# Tuning a nanobody against a SPRY domain containing protein

The target is a SPRY domain containing protein from Bacillota, or possibly one domain of it.

Target sequence: MRILNQDNNIAVRNVLLMLTMEEAAELKDDLERLLSKKALNDHSHINDLEYEHELTISLYDENNIEEFDERIKKLIIQDE

Starting nanobody, numbered sequentially rather than by an antibody scheme: QVQLQESGGGLVQAGGSLRLSCAASGSISSIVAMGWYRQAPGKQRELLASIDFRHGPRYADSVKDRFTISRDNAKNTVYLQINSLKPEDTAVYYCNSHVDTIGMRGVPYWGQGTQVTVSS

Predicted complex (target, then binder):
């Protein structure tokens, strides 16, 4: 697992997510889609109504990272 | 770049209806959501409705009963149906869009707005 704060581009070790029931249902559907396709480097976004908060979920394989940008490669390899 | 063009505003009598349109052009394949806002004179801009292209429509509680957002994928256009119009619905109505970016949050694009004026 790797966690990036996309506001400041800094790796994070811990996070608390507070989701509404509707947001949790959307996350569930998106996770099912991501797992069923098995597309490496695929992603999904969960947003609140006003698009003030965003959660991005991405699949990765540590042995197959070449399609990610350099910031994401650093995150995966170094946890930084 | 995404460009948004609102249309369908105008002068309408109270109790009437309007259908607002927002046509997207440019880098439209990256759009993941579109929304409608309004701003009346001396008030803050308020969200009315949004449509997430995967998860569907969402509404502010204040407008659920009268407003309907819909999407025409073939034309890259979203609509806002506004029914039972009241003088307090007089405002500039704005469309926005959110785009997908790799590892980053969506960046909103805004239209110029369309005036809706409701006469008694």
């Amino acid at each position: 697992m790797r966690i990036l704060n996309q506001d400041n581009n800094i790796a994070v070790r811990n996070v608390l997510l507070m989701l509404t029931m509707e947001e949790a249902a959307e996350l569930k559907d998106d996770l099912e889609r991501l797992l069923s396709k098995k597309a490496l480097n695929d992603h999904s976004h969960i947003n609140d109504l006003e698009y003030e908060h965003e959660l991005t979920i991405s699949l990765y394989d540590e042995n197959n990272i070449e399609e990610f940008d350099e910031r994401i490669k650093k995150l995966i390899i170094q946890d930084e | 770049q995404v460009q948004l063009q609102e249309s369908g505003g105008g002068l309408v009598q109270a109790g009437g209806s309007l259908r607002l349109s927002c046509a997207a052009s440019g880098s439209i394949s990256s759009i993941v959501a579109m929304g409608w806002y309004r701003q009346a004179p001396g008030k803050q801009r308020e969200l009315l409705a949004s449509i997430d292209f995967r998860h569907g429509p969402r509404y502010a509680d204040s407008v659920k009963d009268r407003f309907t957002i819909s999407r025409d994928n073939a034309k890259n256009t979203v609509y806002l149906q506004i029914n039972s119009l009241k003088p307090e619905d007089t405002a500039v109505y704005y469309c926005n869009s959110h785009v997908d970016t790799i590892g980053m949050r969506g960046v909103p694009y805004w239209g110029q707005g369309t005036q809706v004026t409701v006469s008694s």

All the structures and binding effects described here are computed predictions, and none has been measured.

## The CDR2 and CDR3 loops

Step 1. Is the His55Tyr/His98Val/Asp100Leu/Gly106His variant a stronger or weaker binder than the starting nanobody?

Prediction: Weaker. The mutations put a larger ring in CDR2 and, in CDR3, replace two polar side chains with hydrophobic ones and a glycine with histidine. Neither design can be placed reliably on the target, so contacts cannot explain the drop. The starting nanobody remains the template, the best design so far, on which the next mutations are made.

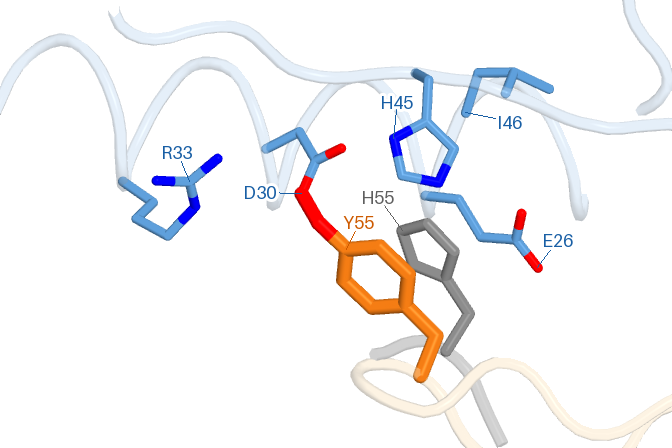
His55Tyr, with the old side chain in gray, the new one in orange, and target residues including Glu26, Asp30 and Arg33 in blue. These views use one predicted model apiece and draw its polar contacts as dashes; the description keeps to bonds found in a majority of the models.

Step 2. What does Arg105Tyr do to the strength of the complex?

Prediction: It weakens it. CDR3 trades a positive charge for an aromatic ring. The charge may be useful, but with both binding positions uncertain, that is only an inference.

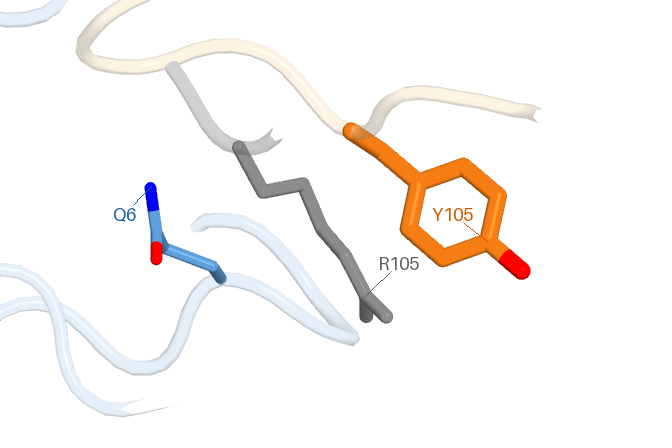
Arg105Tyr beside target Gln6, with the old binder laid onto the new pose.

Step 3. Could Ser50Gly/Arg58Gln/Tyr59Ile/Gly106Asn give the binder a tighter hold on the target?

Prediction: No, a looser hold. CDR2 gives up a serine hydroxyl, a positive charge and an aromatic ring, while CDR3 gains an amide. There is still no dependable model of the complex to say which matters.

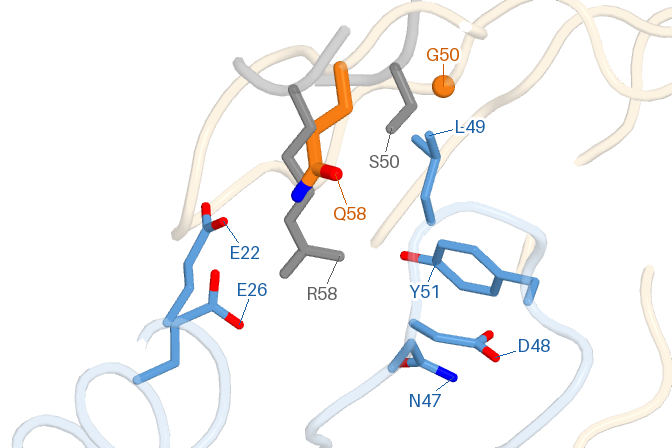
Arg58Gln and Ser50Gly with target Glu22, Glu26, Asn47, Leu49 and Tyr51.

Step 4. Does Gly106Leu reduce binding to the target?

Prediction: No, it increases it greatly. The nanobody now takes a defined position, with its Leu106 resting against target His45, Tyr51 and Glu54 and forming a backbone hydrogen bond to that glutamate. Leucine probably fills a space beside the two rings that glycine leaves empty, and may also make CDR3 less floppy. This variant becomes the template.

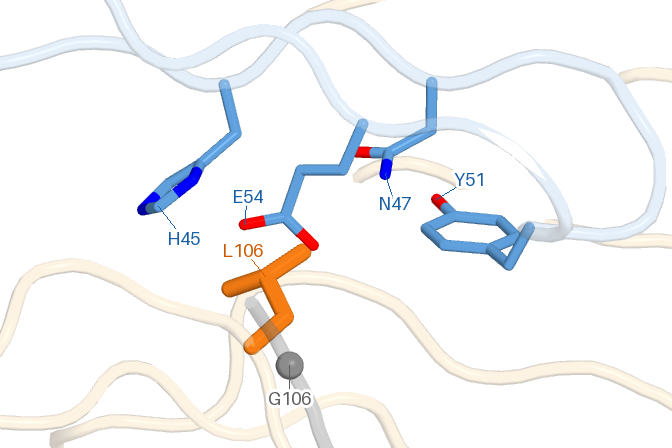
Gly106Leu with target His45, Asn47, Tyr51 and Glu54.

Step 5. Is the Arg54Gln/Asp100Tyr/Ile102Thr/Leu106Ala variant a stronger or weaker binder than the template?

Prediction: Far weaker, and its placement is uncertain. In the template, binder Asp100 hydrogen bonds to target His43 and His45, Ile102 lies against target Asp69, and Arg54 against target Arg33. Tyrosine may be too bulky beside the histidines, and alanine too short to stand in for Leu106, but the four mutations cannot be judged separately.

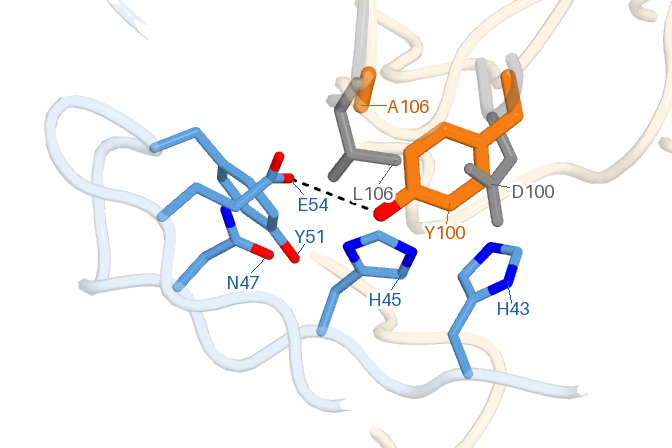
Asp100Tyr and Leu106Ala with target His43, His45, Tyr51 and Glu54.

## Around target Tyr51, Glu26 and Asp69

Step 6. What does His98Arg do to the strength of the complex?

Prediction: Nothing notable. At this position near the base of CDR3, histidine and arginine both lean on target Tyr51. Each has a flat group suited to an aromatic neighbour, and the added charge finds no salt bridge. The template keeps histidine.

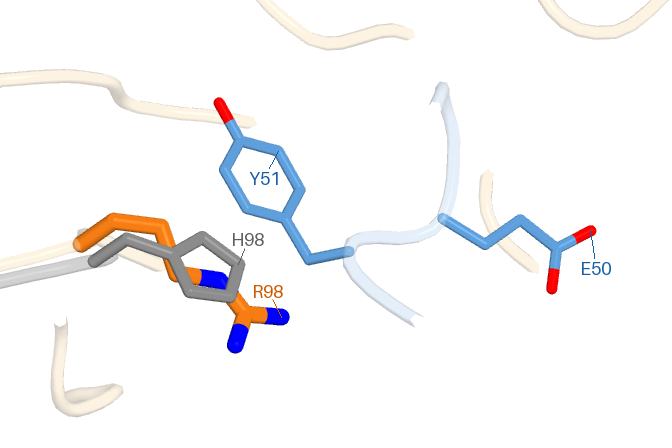
His98Arg with target Glu50 and Tyr51.

Step 7. Could Asp52His/His55Arg/Arg58Lys/His98Arg give the binder a tighter hold on the target?

Prediction: Yes, a tighter hold. In CDR2, His55 touches target Glu26 and hydrogen bonds to target Asp30. Its replacement, Arg55, forms salt bridges with both and a hydrogen bond to the backbone of target His45. Binder Lys58 stays against target Leu49 but exchanges arginine's hydrogen bond to the target Asn47 backbone for salt bridges with target Glu22 and Glu26.

Binder residue 52 only grazes target Tyr51 before and after, residue 98 stays on that ring, and Ala33 loosens from it. Since His98Arg alone changes little, the likely explanation is a better charge match between CDR2 and the acidic face of a target helix, though no single mutation can take the credit. All four are carried into the new template.

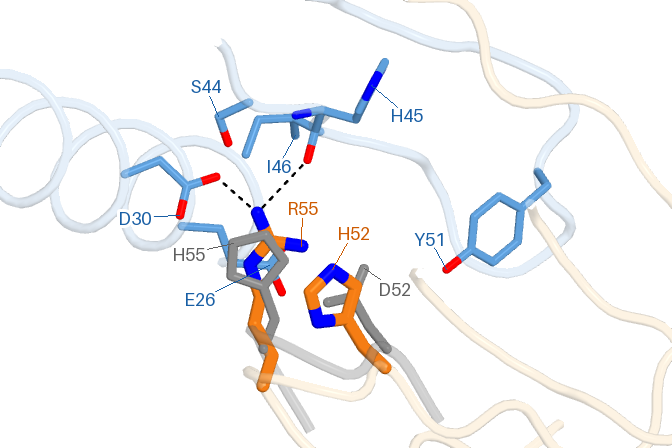
His55Arg and Asp52His with target Glu26, Asp30, His45 and Tyr51.

Step 8. Does Ile102Asn reduce binding to the target?

Prediction: Yes, it reduces it. Isoleucine sits against target Asp69, whereas asparagine merely brushes target His43. Its CDR3 neighbours suffer too: Asp100 loses its packing against target His45, and Met104 loses its contact with target His43 and its backbone hydrogen bond to target Thr56. The branched, nonpolar side chain seems to help seat this stretch of the loop.

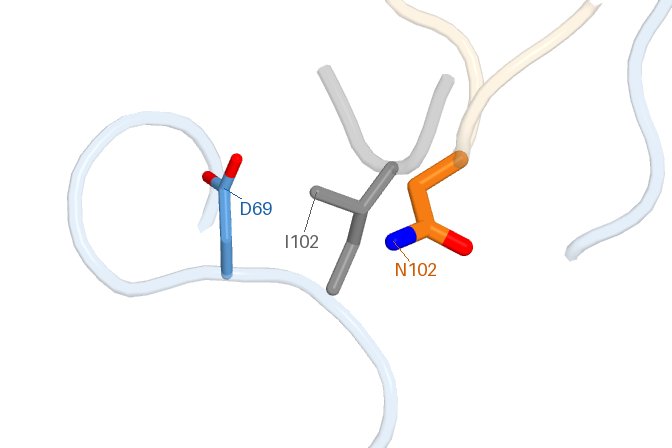
Ile102Asn with target Asp69.

Step 9. Is the Arg98Ile variant a stronger or weaker binder than the template?

Prediction: Weaker. Isoleucine still meets target Tyr51, so the local contacts do not explain the loss. Farther away, binder Arg54 stops resting against target Arg33, which may reflect a shift in how the nanobody sits.

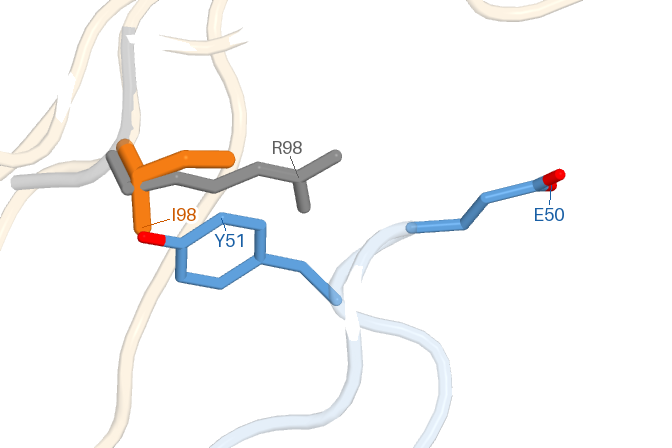
Arg98Ile with target Glu50 and Tyr51.

Step 10. What does Arg98Tyr do to the strength of the complex?

Prediction: Nothing notable. Tyrosine also lies against target Tyr51, so binder position 98 does not appear to need a charge. Unlike histidine, arginine and tyrosine, isoleucine branches right next to the backbone and has no polar group, either of which might explain its poorer showing. The template keeps Arg98.

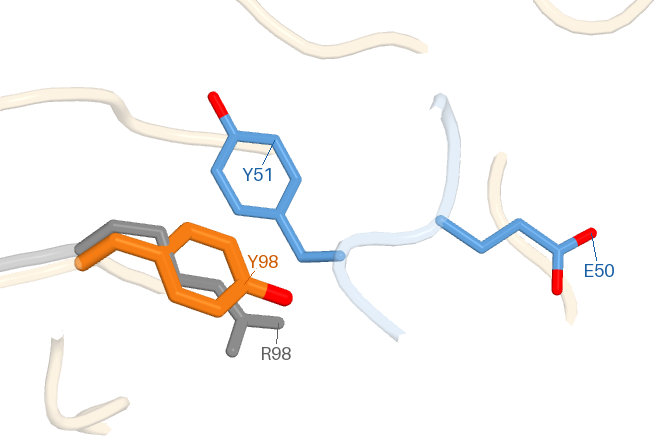
Arg98Tyr with target Glu50 and Tyr51.

## Binder Met104 and its surroundings

Step 11. Could Arg54Leu/Ile102Gly/Met104Arg/Leu106Arg give the binder a tighter hold on the target?

Prediction: No, a much looser hold, with no reliable binding position. The template's Met104 nestles among target His43, Ser58, Phe68 and Ile72, while its backbone hydrogen bonds to target Gln6 and Thr56. Forcing charge into this partly hydrophobic site, and into the one Leu106 occupies, is probably costly. The variant also removes the Ile102 side chain and the charge with which Arg54 pairs with target Asp30, so the blame may be shared.

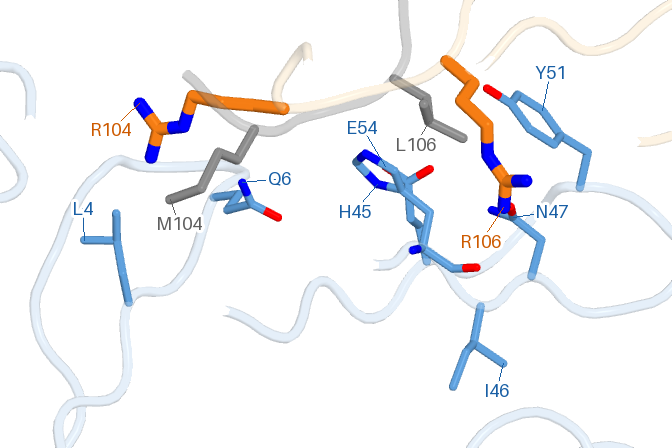
Met104Arg and Leu106Arg with target Gln6, His45, Tyr51 and Glu54.

Step 12. Does Ala33Glu/Thr101Ser/Ile102Ser/Met104Phe reduce binding to the target?

Prediction: Yes, it reduces it. Binder Phe104 keeps methionine's backbone hydrogen bonds and most of its neighbours, leaning on target Thr56 in place of His43. In CDR1, Glu33 makes fuller contact with target Tyr51, while binder residue 101 has no lasting contact in either form. Ser102 lets go of target Asp69, which echoes step 8 without proving it the cause.

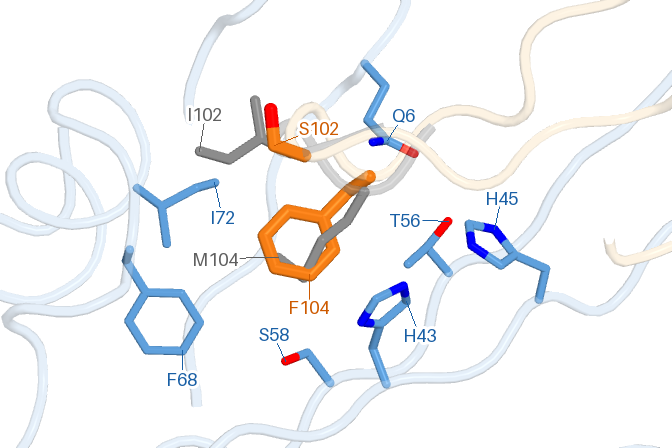
Met104Phe and Ile102Ser with target His43, Thr56, Ser58, Phe68 and Ile72.

Step 13. Is the Arg55Lys/Arg98Lys/Gly103Ser/Met104Leu variant a stronger or weaker binder than the template?

Prediction: Neither, about on par with it. Lys55 preserves the salt bridges to target Glu26 and Asp30 and the bond to the target His45 backbone. Lys98 stays on target Tyr51, and Ser103 keeps a backbone hydrogen bond to target Gln6. Leu104 retains target His43, Thr56 and Ile72 as partners, though not Gln6, Ser58 or Phe68. Conserving charge and hydrophobic character appears to be enough here, but without a gain the template is unchanged.

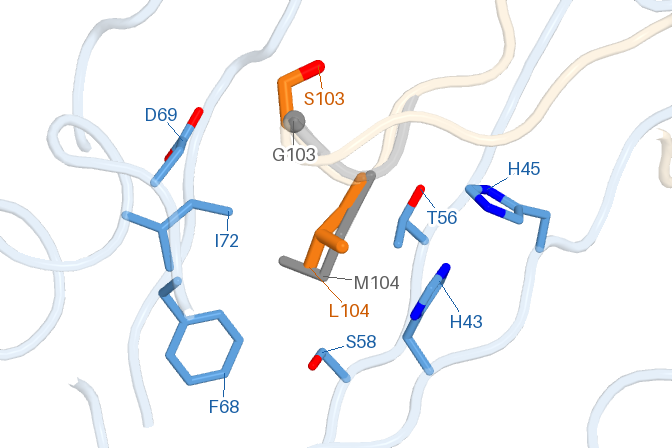
Met104Leu and Gly103Ser with target His43, Thr56, Phe68, Asp69 and Ile72.

Step 14. What does Arg55His/Arg98Ile/Met104Tyr/Leu106Tyr do to the strength of the complex?

Prediction: It weakens it severely, and the nanobody can no longer be placed with confidence. A mostly neutral His55 is poorly suited to salt bridges with target Glu26 and Asp30, and Ile98 is already unfavorable alone. Tyrosines may also be too large or polar for the sites of binder Met104 and Leu106, though neither is tested separately.

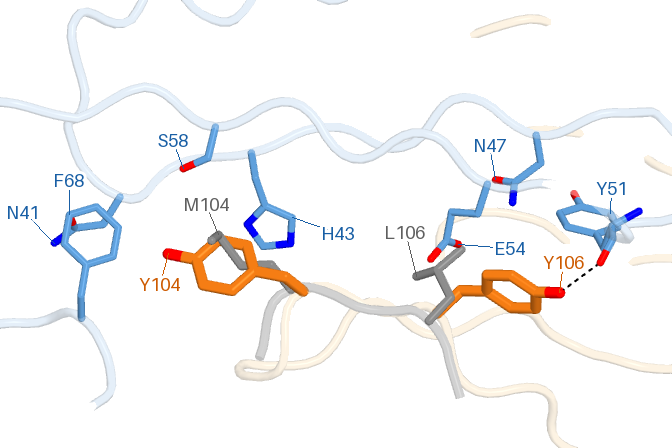
Met104Tyr and Leu106Tyr with target His43, Tyr51, Glu54, Ser58 and Phe68.

## Charged side chains in CDR2 and CDR3

Step 15. Could His52Leu/Arg55Asn/Met104Leu/Arg105Tyr give the binder a tighter hold on the target?

Prediction: No, a far looser hold. Asn55 only skims target Glu26 and Asp30. The template's Arg105 lies along target Gln6, hydrogen bonds to its backbone and forms a salt bridge with target Asp7, whereas Tyr105 makes only glancing contacts. Leu52 remains marginal, and Leu104 keeps most of methionine's partners.

Elsewhere, binder Lys58 loses its bridge to target Glu22 and Leu106 its packing against target Tyr51, although binder Ser50 gains a hydrogen bond to that tyrosine. The lost charge pairs are the most plausible cause of the decline.

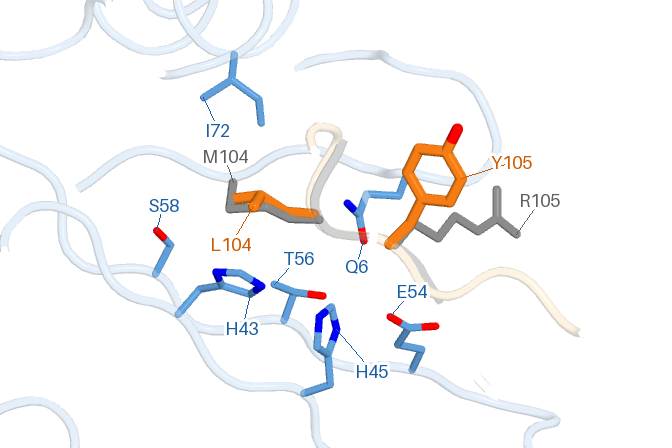
Met104Leu and Arg105Tyr with target Gln6, His43, His45, Glu54 and Thr56.

Step 16. Does Ser30Gly/Arg54Gln/Ile102Ser/Pro108Asp reduce binding to the target?

Prediction: Yes, it reduces it. Binder Arg54 has mixed surroundings, pairing with target Asp30 while pressing against the like-charged target Arg33. Glutamine removes the possible repulsion, but also the salt bridge and most of the contact. Ser102 hardly reaches target Asp69. Binder positions 30 and 108 have no lasting contact before or after, so any effect of theirs is probably indirect.

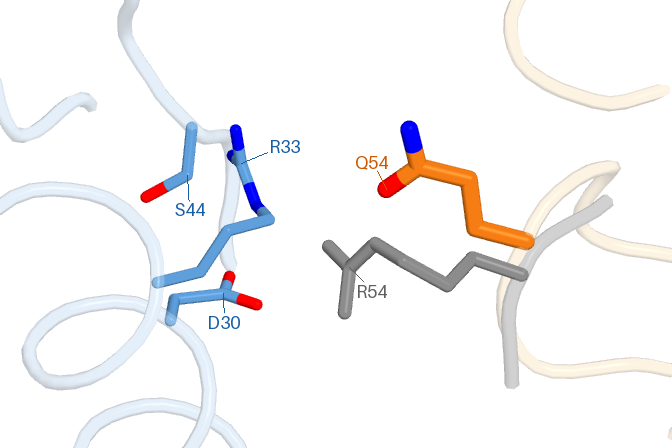
Arg54Gln with target Asp30, Arg33 and Ser44.

Step 17. Is the Arg54Asp/Asp100Ser/Ile102Tyr/Gly103Arg variant a stronger or weaker binder than the template?

Prediction: Much weaker. Asp54 might seem a natural partner for target Arg33, yet it scarcely meets it, and the bridge to target Asp30 is gone. Arg103 loses glycine's backbone hydrogen bond to target Gln6, and binder Met104 comes away from target Ile72. Ser100 still hydrogen bonds to target His43 and His45, though without the packing, and Tyr102 stays against target Asp69. Charge reversal in CDR2 and crowding in CDR3 may both contribute.

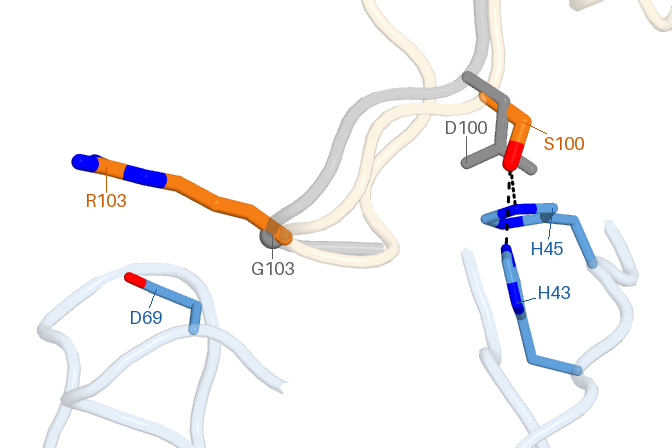
Asp100Ser and Gly103Arg with target His43, His45 and Asp69.

## The interface as a whole

The best design is the template from step 7, carrying Asp52His/His55Arg/Arg58Lys/His98Arg/Gly106Leu. It is predicted to bind far better than the starting nanobody, with moderate confidence in the modelled interface.

Final sequence: QVQLQESGGGLVQAGGSLRLSCAASGSISSIVAMGWYRQAPGKQRELLASIHFRRGPKYADSVKDRFTISRDNAKNTVYLQINSLKPEDTAVYYCNSRVDTIGMRLVPYWGQGTQVTVSS

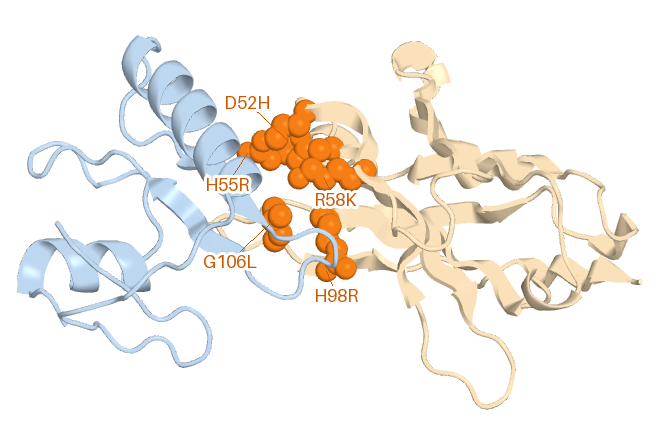
The whole final complex, with the target in pale blue, the binder in pale orange and the side chains that differ from the start as orange spheres.

In CDR3, the predictions favor leucine at 106, against target His45, Tyr51 and Glu54, and isoleucine at 102, against target Asp69. Single mutations support both. They also favor a hydrophobic residue at 104, methionine or possibly leucine, beside target His43 and Ile72. Binder Asp100, Gly103 and Arg105 supply the polar links, the first to target His43 and His45, the others to the region of target Gln6 and Asp7. Position 98 accepts histidine, arginine or tyrosine against target Tyr51.

In CDR2, the predictions favor positive charge facing target Glu22, Glu26 and Asp30: arginine at 54, arginine or lysine at 55, and lysine at 58, although this evidence comes from combined mutations.

The predictions argue against isoleucine at 98, asparagine at 102, tyrosine at 105 and glycine at 106. Less directly, they discourage stripping positive charge from CDR2, shrinking residue 102, and placing arginine or tyrosine at 104 and 106.